Side-chain substitutions in a minibinder against a RelE/ParE family toxin

The target was a bacterial RelE/ParE family toxin from a type II toxin-antitoxin system.

Target sequence: MAGYLLVPEARTDLHEILNYIAEDSVDSALRVHSRFIEIFELLAENPDAGHYREDLTSRPVRFFPVYSYLVVYLAGTSPVQIVRVLGGAQDVETILN

Starting binder sequence: MLSDKEVEELLSEFAKEFIEEEYYEELKKAFKGPNAQLFPKKKLKKMIKEIQEEFEKEYKIEVTEEDVFVLLLSALIKFRKRVNQ

Here is the predicted structure of the unmutated complex.
């Protein structure tokens, strides 16, 4: 009974990240996936834990870092919606706008 | 008719049961103690296809490999925790 959900784009983002890691190490992919789940659950219980970045987007999304990734989510929904999971090399402003 | 969320929950439970029934000893050996070995990606892909095919056969509901992949990883995380308690 999760208090969060991943929208389709976020599921694809996470799948690509985990599949990439799993090519090197399935054990690493499991560890990274476990950490993402911990954070999604934390955000579900503490929707205001992340920060707005109005310099990057006018969308009402918050950001929370996990390793070198950014979890992008909507805090004002029930359940909390994970919108994207972006890598550090990606142009966040372009992707979100 | 089942919602997307209900299908996801059903598939999640199916994946958990599948690995317990078909892969228990192999996974226990892979995840427990100093005998832990890297789980080959080829094996992971095989498990994904088996779960997809068996789920679709049993429930007559089509699911993607992407759906199975994420739920299988979640099931493996829970299995690993349980065998290492």
């Amino acid at each position: 009974m999760a208090g969060y959900l991943l929208v389709p784009e976020a599921r694809t983002d996470l799948h690509e990240i985990l599949n990439y890691i799993a090519e090197d190490s399935v054990d690493s992919a499991l560890r990274v996936h476990s950490r993402f789940i911990e954070i999604f659950e934390l955000l579900a219980e503490n929707p205001d834990a992340g920060h707005y970045r109005e310099d990057l987007t006018s969308r009402p999304v918050r950001f929370f870092p996990v390793y070198s990734y950014l979890v992008v989510y909507l805090a004002g929904t029930s359940p909390v919606q994970i919108v994207r999971v972006l890598g550090g090399a990606q142009d966040v402003e372009t992707i979100l706008n | 008719m089942l919602s997307d969320k209900e299908v996801e929950e059903l598939l999640s439970e199916f994946a958990k049961e599948f690995i317990e029934e078909e892969y228990y000893e192999e996974l226990k050996k892979a995840f427990k103690g100093p005998n832990a070995q890297l789980f080959p990606k080829k094996k992971l892909k095989k498990m994904i296809k088996e779960i997809q095919e068996e789920f679709e056969k049993e429930y007559k509901i089509e699911v993607t490999e992407e759906d199975v992949f994420v739920l299988l990883l979640s099931a493996l995380i829970k299995f690993r925790k349980r065998v290492n308690q």

All structures and binding effects described here were computed, not measured.

The first mutant carried F69->R in the binder's third helix, where the phenylalanine had rested against target H15, L18 and N19. It was flagged for a possible loss of affinity, so the starting design remained the current lead. The complex could not be modelled reliably, but a flexible, charged side chain was probably a poor substitute for a flat ring beside target L18.

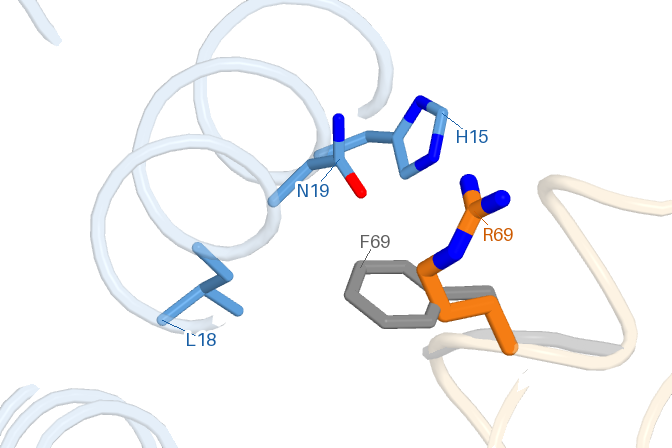
F69->R overlaid on the earlier design's pose, with the old side chain gray, the new one orange and target H15, L18 and N19 blue. Dashes in these pictures mark polar contacts in a single prediction; the text follows the consensus of the predictions, so the two can differ.

F69->Q replaced the same ring with a neutral amide. Basically, this pushed predicted binding downward. The binder's placement was again uncertain, and the result suggested that charge alone had not been arginine's problem.

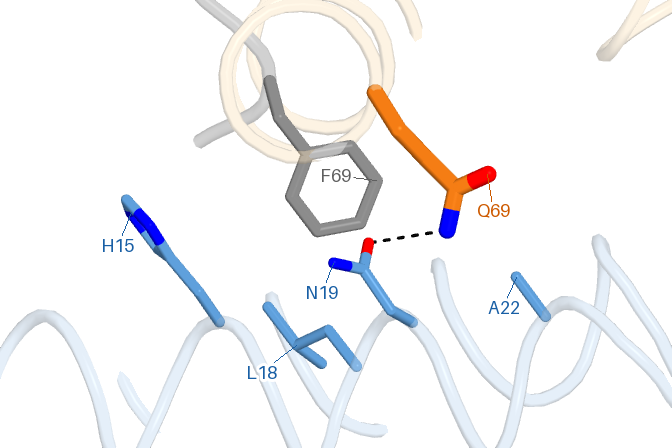
F69->Q with target H15, L18, N19 and A22.

In the binder's second helix, K41->D removed a lysine that hydrogen-bonded to target N19 and lay against target E23, forming a salt bridge. The computed effect on binding, judged against the current lead, was a reduction. No dependable structure emerged, though a short acidic side chain might have lost those contacts while repelling E23.

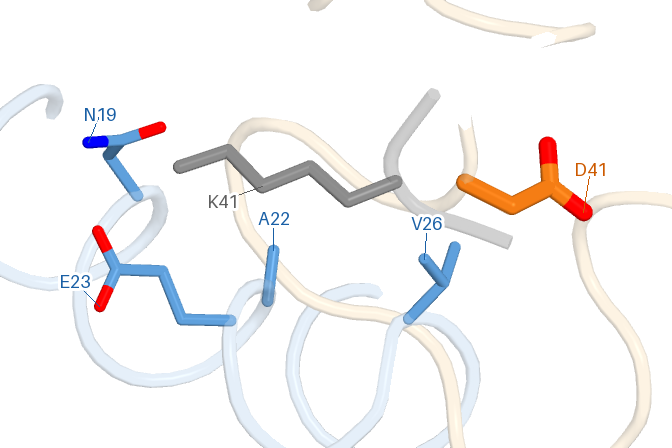
K41->D overlaid on the earlier design's pose, with target N19, A22, E23 and V26.

F39->Y added a hydroxyl to a binder loop residue that only grazed target V26. Relative to the current lead, this mutant was predicted to bind worse. Its position on the target was unresolved, and the faint original contact did not explain the loss.

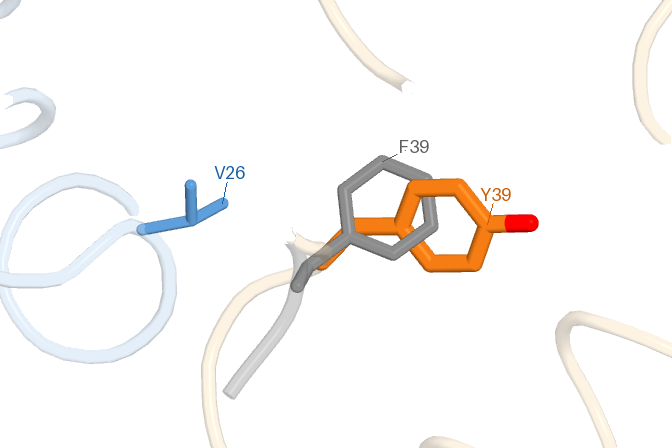
F39->Y overlaid on the earlier design's pose, with target V26.

S74->Q lengthened a residue in the binder's third helix that hydrogen-bonded to target H33. Were it adopted, the target would be expected to be held more weakly. The new contacts could not be trusted, but glutamine may have been too long to keep a bond made at serine's short reach.

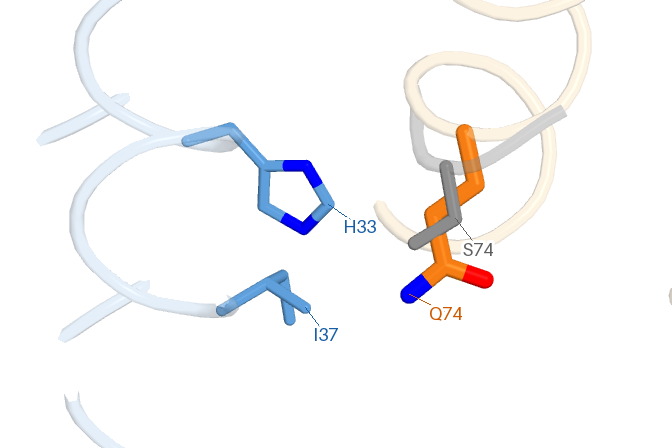
S74->Q with target H33 and I37.

F39->L put an aliphatic side chain in place of the binder loop ring that brushed target V26. Versus the current lead, it was predicted to be the weaker binder. No clear binding arrangement was found. Both tyrosine and leucine had now fallen short, hinting that phenylalanine's particular shape mattered, perhaps to the loop's own structure.

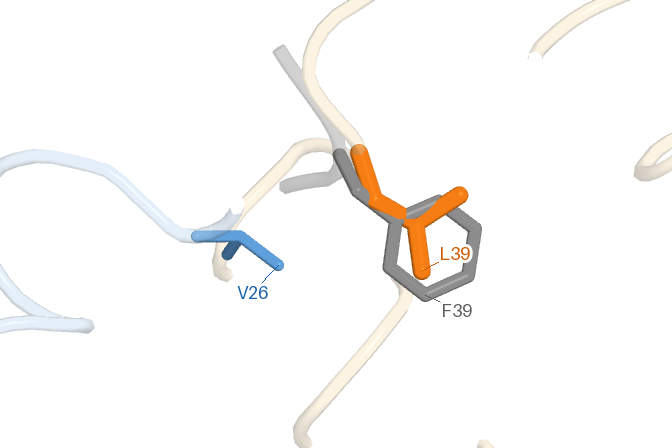
F39->L with target V26.

Near the end of the binder's third helix, R80->W replaced an arginine that formed a salt bridge with target D27. The prediction flagged a possible affinity loss. Although the complex was poorly defined, a likely reason was that tryptophan offered the aspartate no positive charge to pair with.

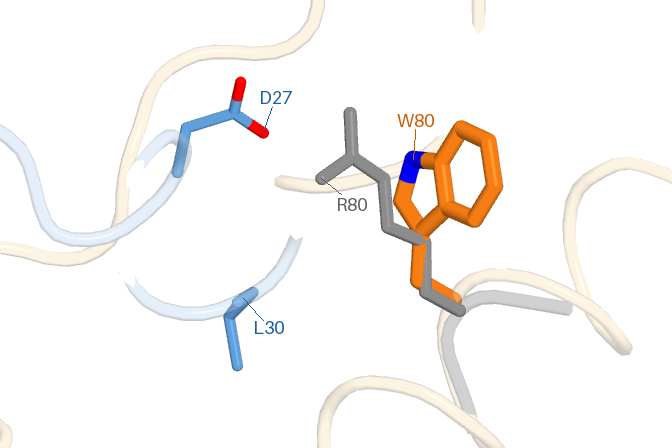
R80->W overlaid on the earlier design's pose, with target D27 and L30.

K41->Y exchanged the binder lysine that contacted target N19 and E23 for an aromatic residue. In short, it pushed predicted binding sharply upward, and this mutant became the current lead. Tyrosine gave up the salt bridge but kept a hydrogen bond to target N19 and lay across N19, A22 and E23. Elsewhere, binder E66 gained a hydrogen bond to target T12. The broad, rigid ring probably covered this stretch of target helix better than a flexible lysine could.

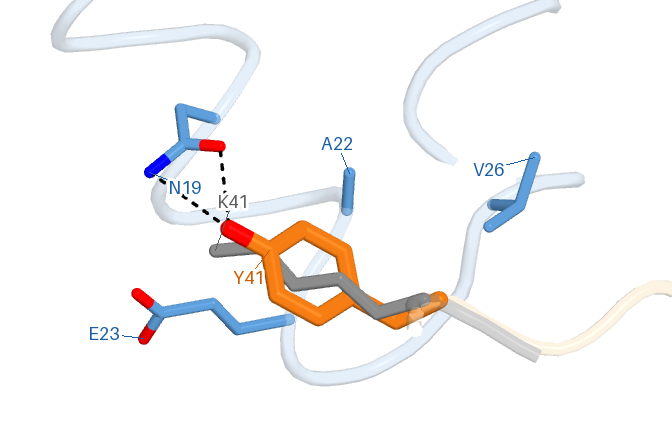
K41->Y with target N19, A22, E23 and V26.

With binder Y41 carried forward, F69->V shrank the side chain that met target H15, L18 and N19. Its modelled effect on binding, against the current lead, was a large reduction. The mutant could not be placed with confidence. Valine was hydrophobic but presumably too short to span the patch.

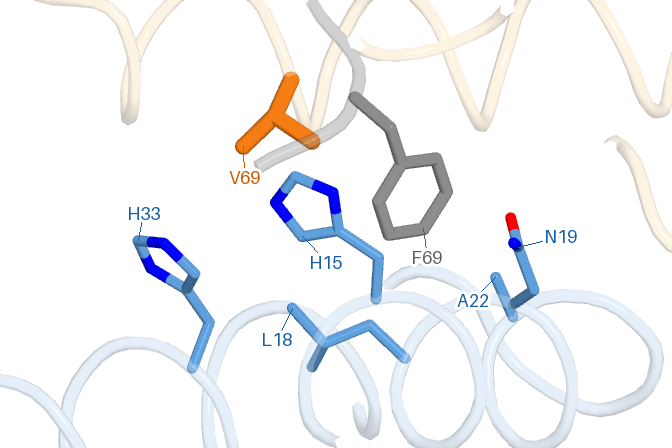
F69->V with target H15, L18, N19, A22 and H33.

Y41->A removed the binder ring lying over target N19, A22 and E23. Relative to the current lead, the mutant was expected to bind far worse. Alanine only skimmed target A22, E23 and V26, and the hydrogen bond to N19 disappeared. A new backbone hydrogen bond between binder V70 and target H33 apparently did not compensate, supporting the idea that tyrosine's own contacts mattered.

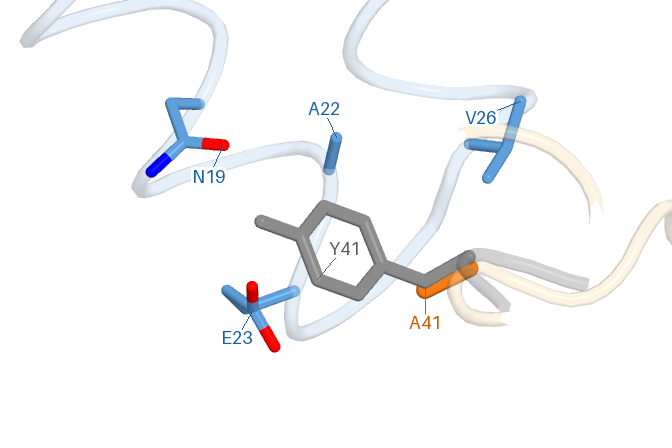
Y41->A with target N19, A22, E23 and V26.

P40->W enlarged a binder loop residue that had made only glancing contact with target V26. With this substitution, the target was predicted to be held about equally tightly, and the lead kept its proline. Tryptophan settled against V26, but neighboring binder F39, which by then rested on that valine, lost its packing there. One contact seemed simply to have been traded for another.

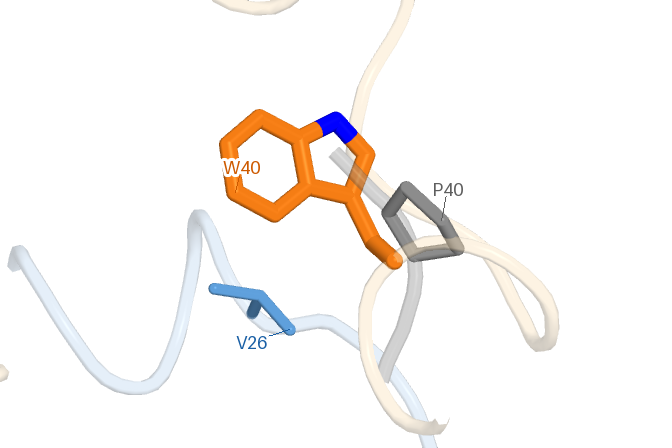
P40->W with target V26.

F69->T introduced a small polar residue where the binder ring covered target H15, L18 and N19. Versus the current lead, it was modelled as much the weaker binder. Threonine retained only the H15 contact, and binder E66 lost its hydrogen bond to target T12. Binder L38 gained packing against target D27, and binder V70 a backbone hydrogen bond to target H33, but these probably could not make up for uncovering L18 and N19.

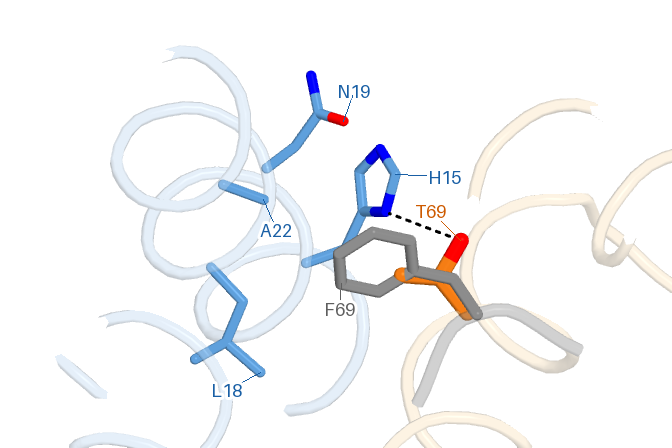
F69->T with target H15, L18, N19 and A22.

F69->Y kept the ring over that same target patch and added a hydroxyl. It was flagged for a possible large loss of predicted affinity. No reliable complex was available to show why, although the hydroxyl may have been crowded or buried without a partner. Together, the substitutions here suggested a need for both phenylalanine's size and its nonpolar tip.

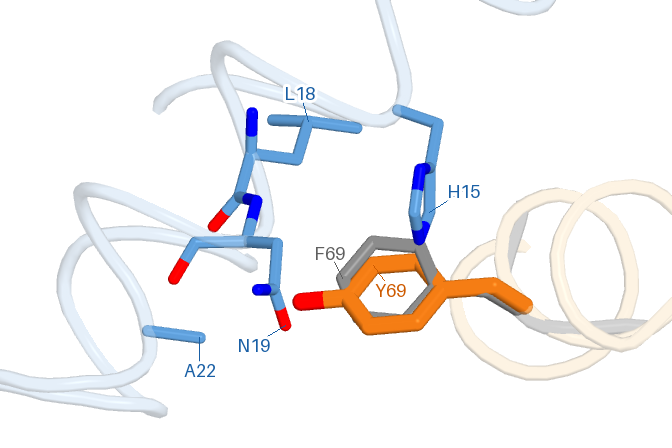
F69->Y with target H15, L18, N19 and A22.

Q52->K changed a residue in the binder's second helix that had no lasting contact with the target. Basically, predicted binding went nowhere, and the substitution was not kept. Lysine made no persistent contact either, which likely explained why the added charge mattered so little.

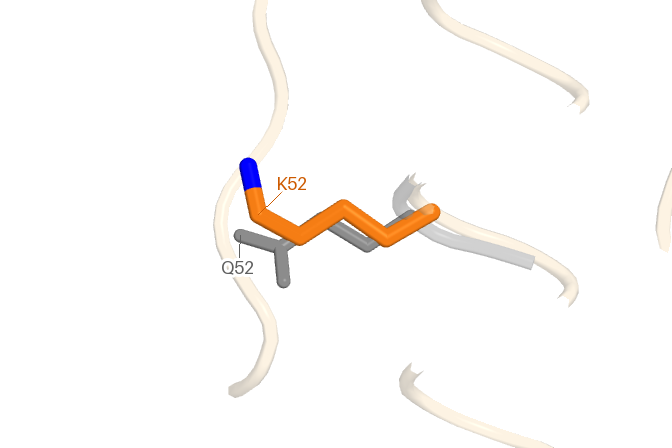
Q52->K, with no target residue near enough to be drawn.

In the binder's third helix, E66->A trimmed a glutamate that hydrogen-bonded to target T12 and leaned on target H15. The computed effect on binding was an improvement, making this mutant the current lead. Alanine kept the H15 contact and lost the hydrogen bond, so contacts alone did not explain the gain. Possibly the bond had not repaid the cost of stripping water from a charged group, or alanine had steadied the helix.

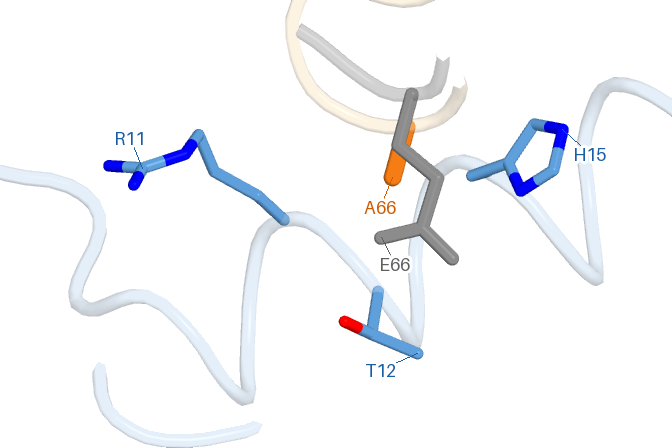
E66->A with target R11, T12 and H15.

E8->L, added to the binder carrying Y41 and A66, replaced a first-helix glutamate that scarcely reached target L5 and R11. Relative to the current lead, it was predicted to bind better and was kept. Leucine rested against target R11, while binder D4 gained a salt bridge to that arginine and binder V70 gained contact with target L14. Arginine has a hydrocarbon stem as well as a charged tip, so leucine may have covered the stem while aspartate paired with the charge.

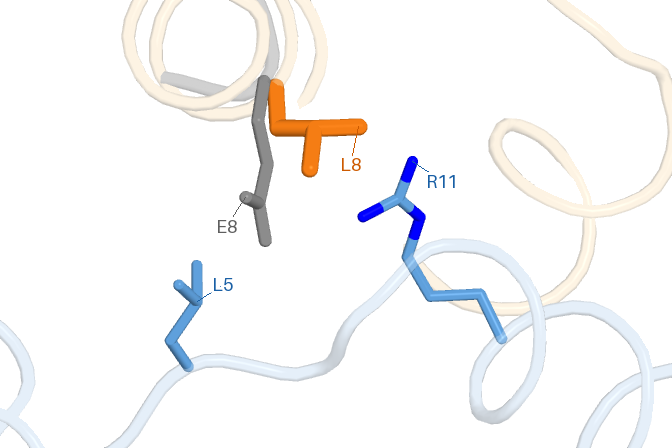
E8->L with target L5 and R11.

The best design overall combined E8->L, K41->Y and E66->A. It was predicted to bind far better than the starting design, with a confidently modelled interface.

Final binder sequence: MLSDKEVLELLSEFAKEFIEEEYYEELKKAFKGPNAQLFPYKKLKKMIKEIQEEFEKEYKIEVTEADVFVLLLSALIKFRKRVNQ

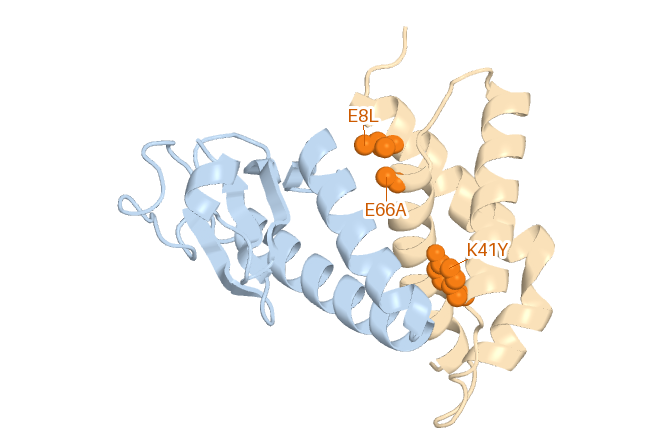
The whole final complex, with the target pale blue, the binder pale orange and the side chains changed by E8->L, K41->Y and E66->A as orange spheres.

The predictions favored a largely hydrophobic binder face laid against the target's helices. At its center, binder F69 covered target H15, L18 and N19, and binder V70 met target L14 and H15. Binder F31, L73, L76 and I77 gathered around target L30, although these residues and V70 were never varied. Beside this core, the preferred binder residues were a tyrosine at 41, able both to pack and to hydrogen-bond at target N19, a phenylalanine at 39 near target V26, a small alanine at 66 against target H15, and a nonpolar leucine at 8 against target R11.

The favored design also kept well-matched polar pairs: binder S74 with target H33, binder R80 with target D27, and the untested binder D4 and D67 with target R11. The predictions argued against every replacement tried for binder F69 or F39, and against aspartate or alanine at 41, a longer amide at 74 and tryptophan in place of the charge at 80. They gave no reason to add bulk at 40 or charge at 52.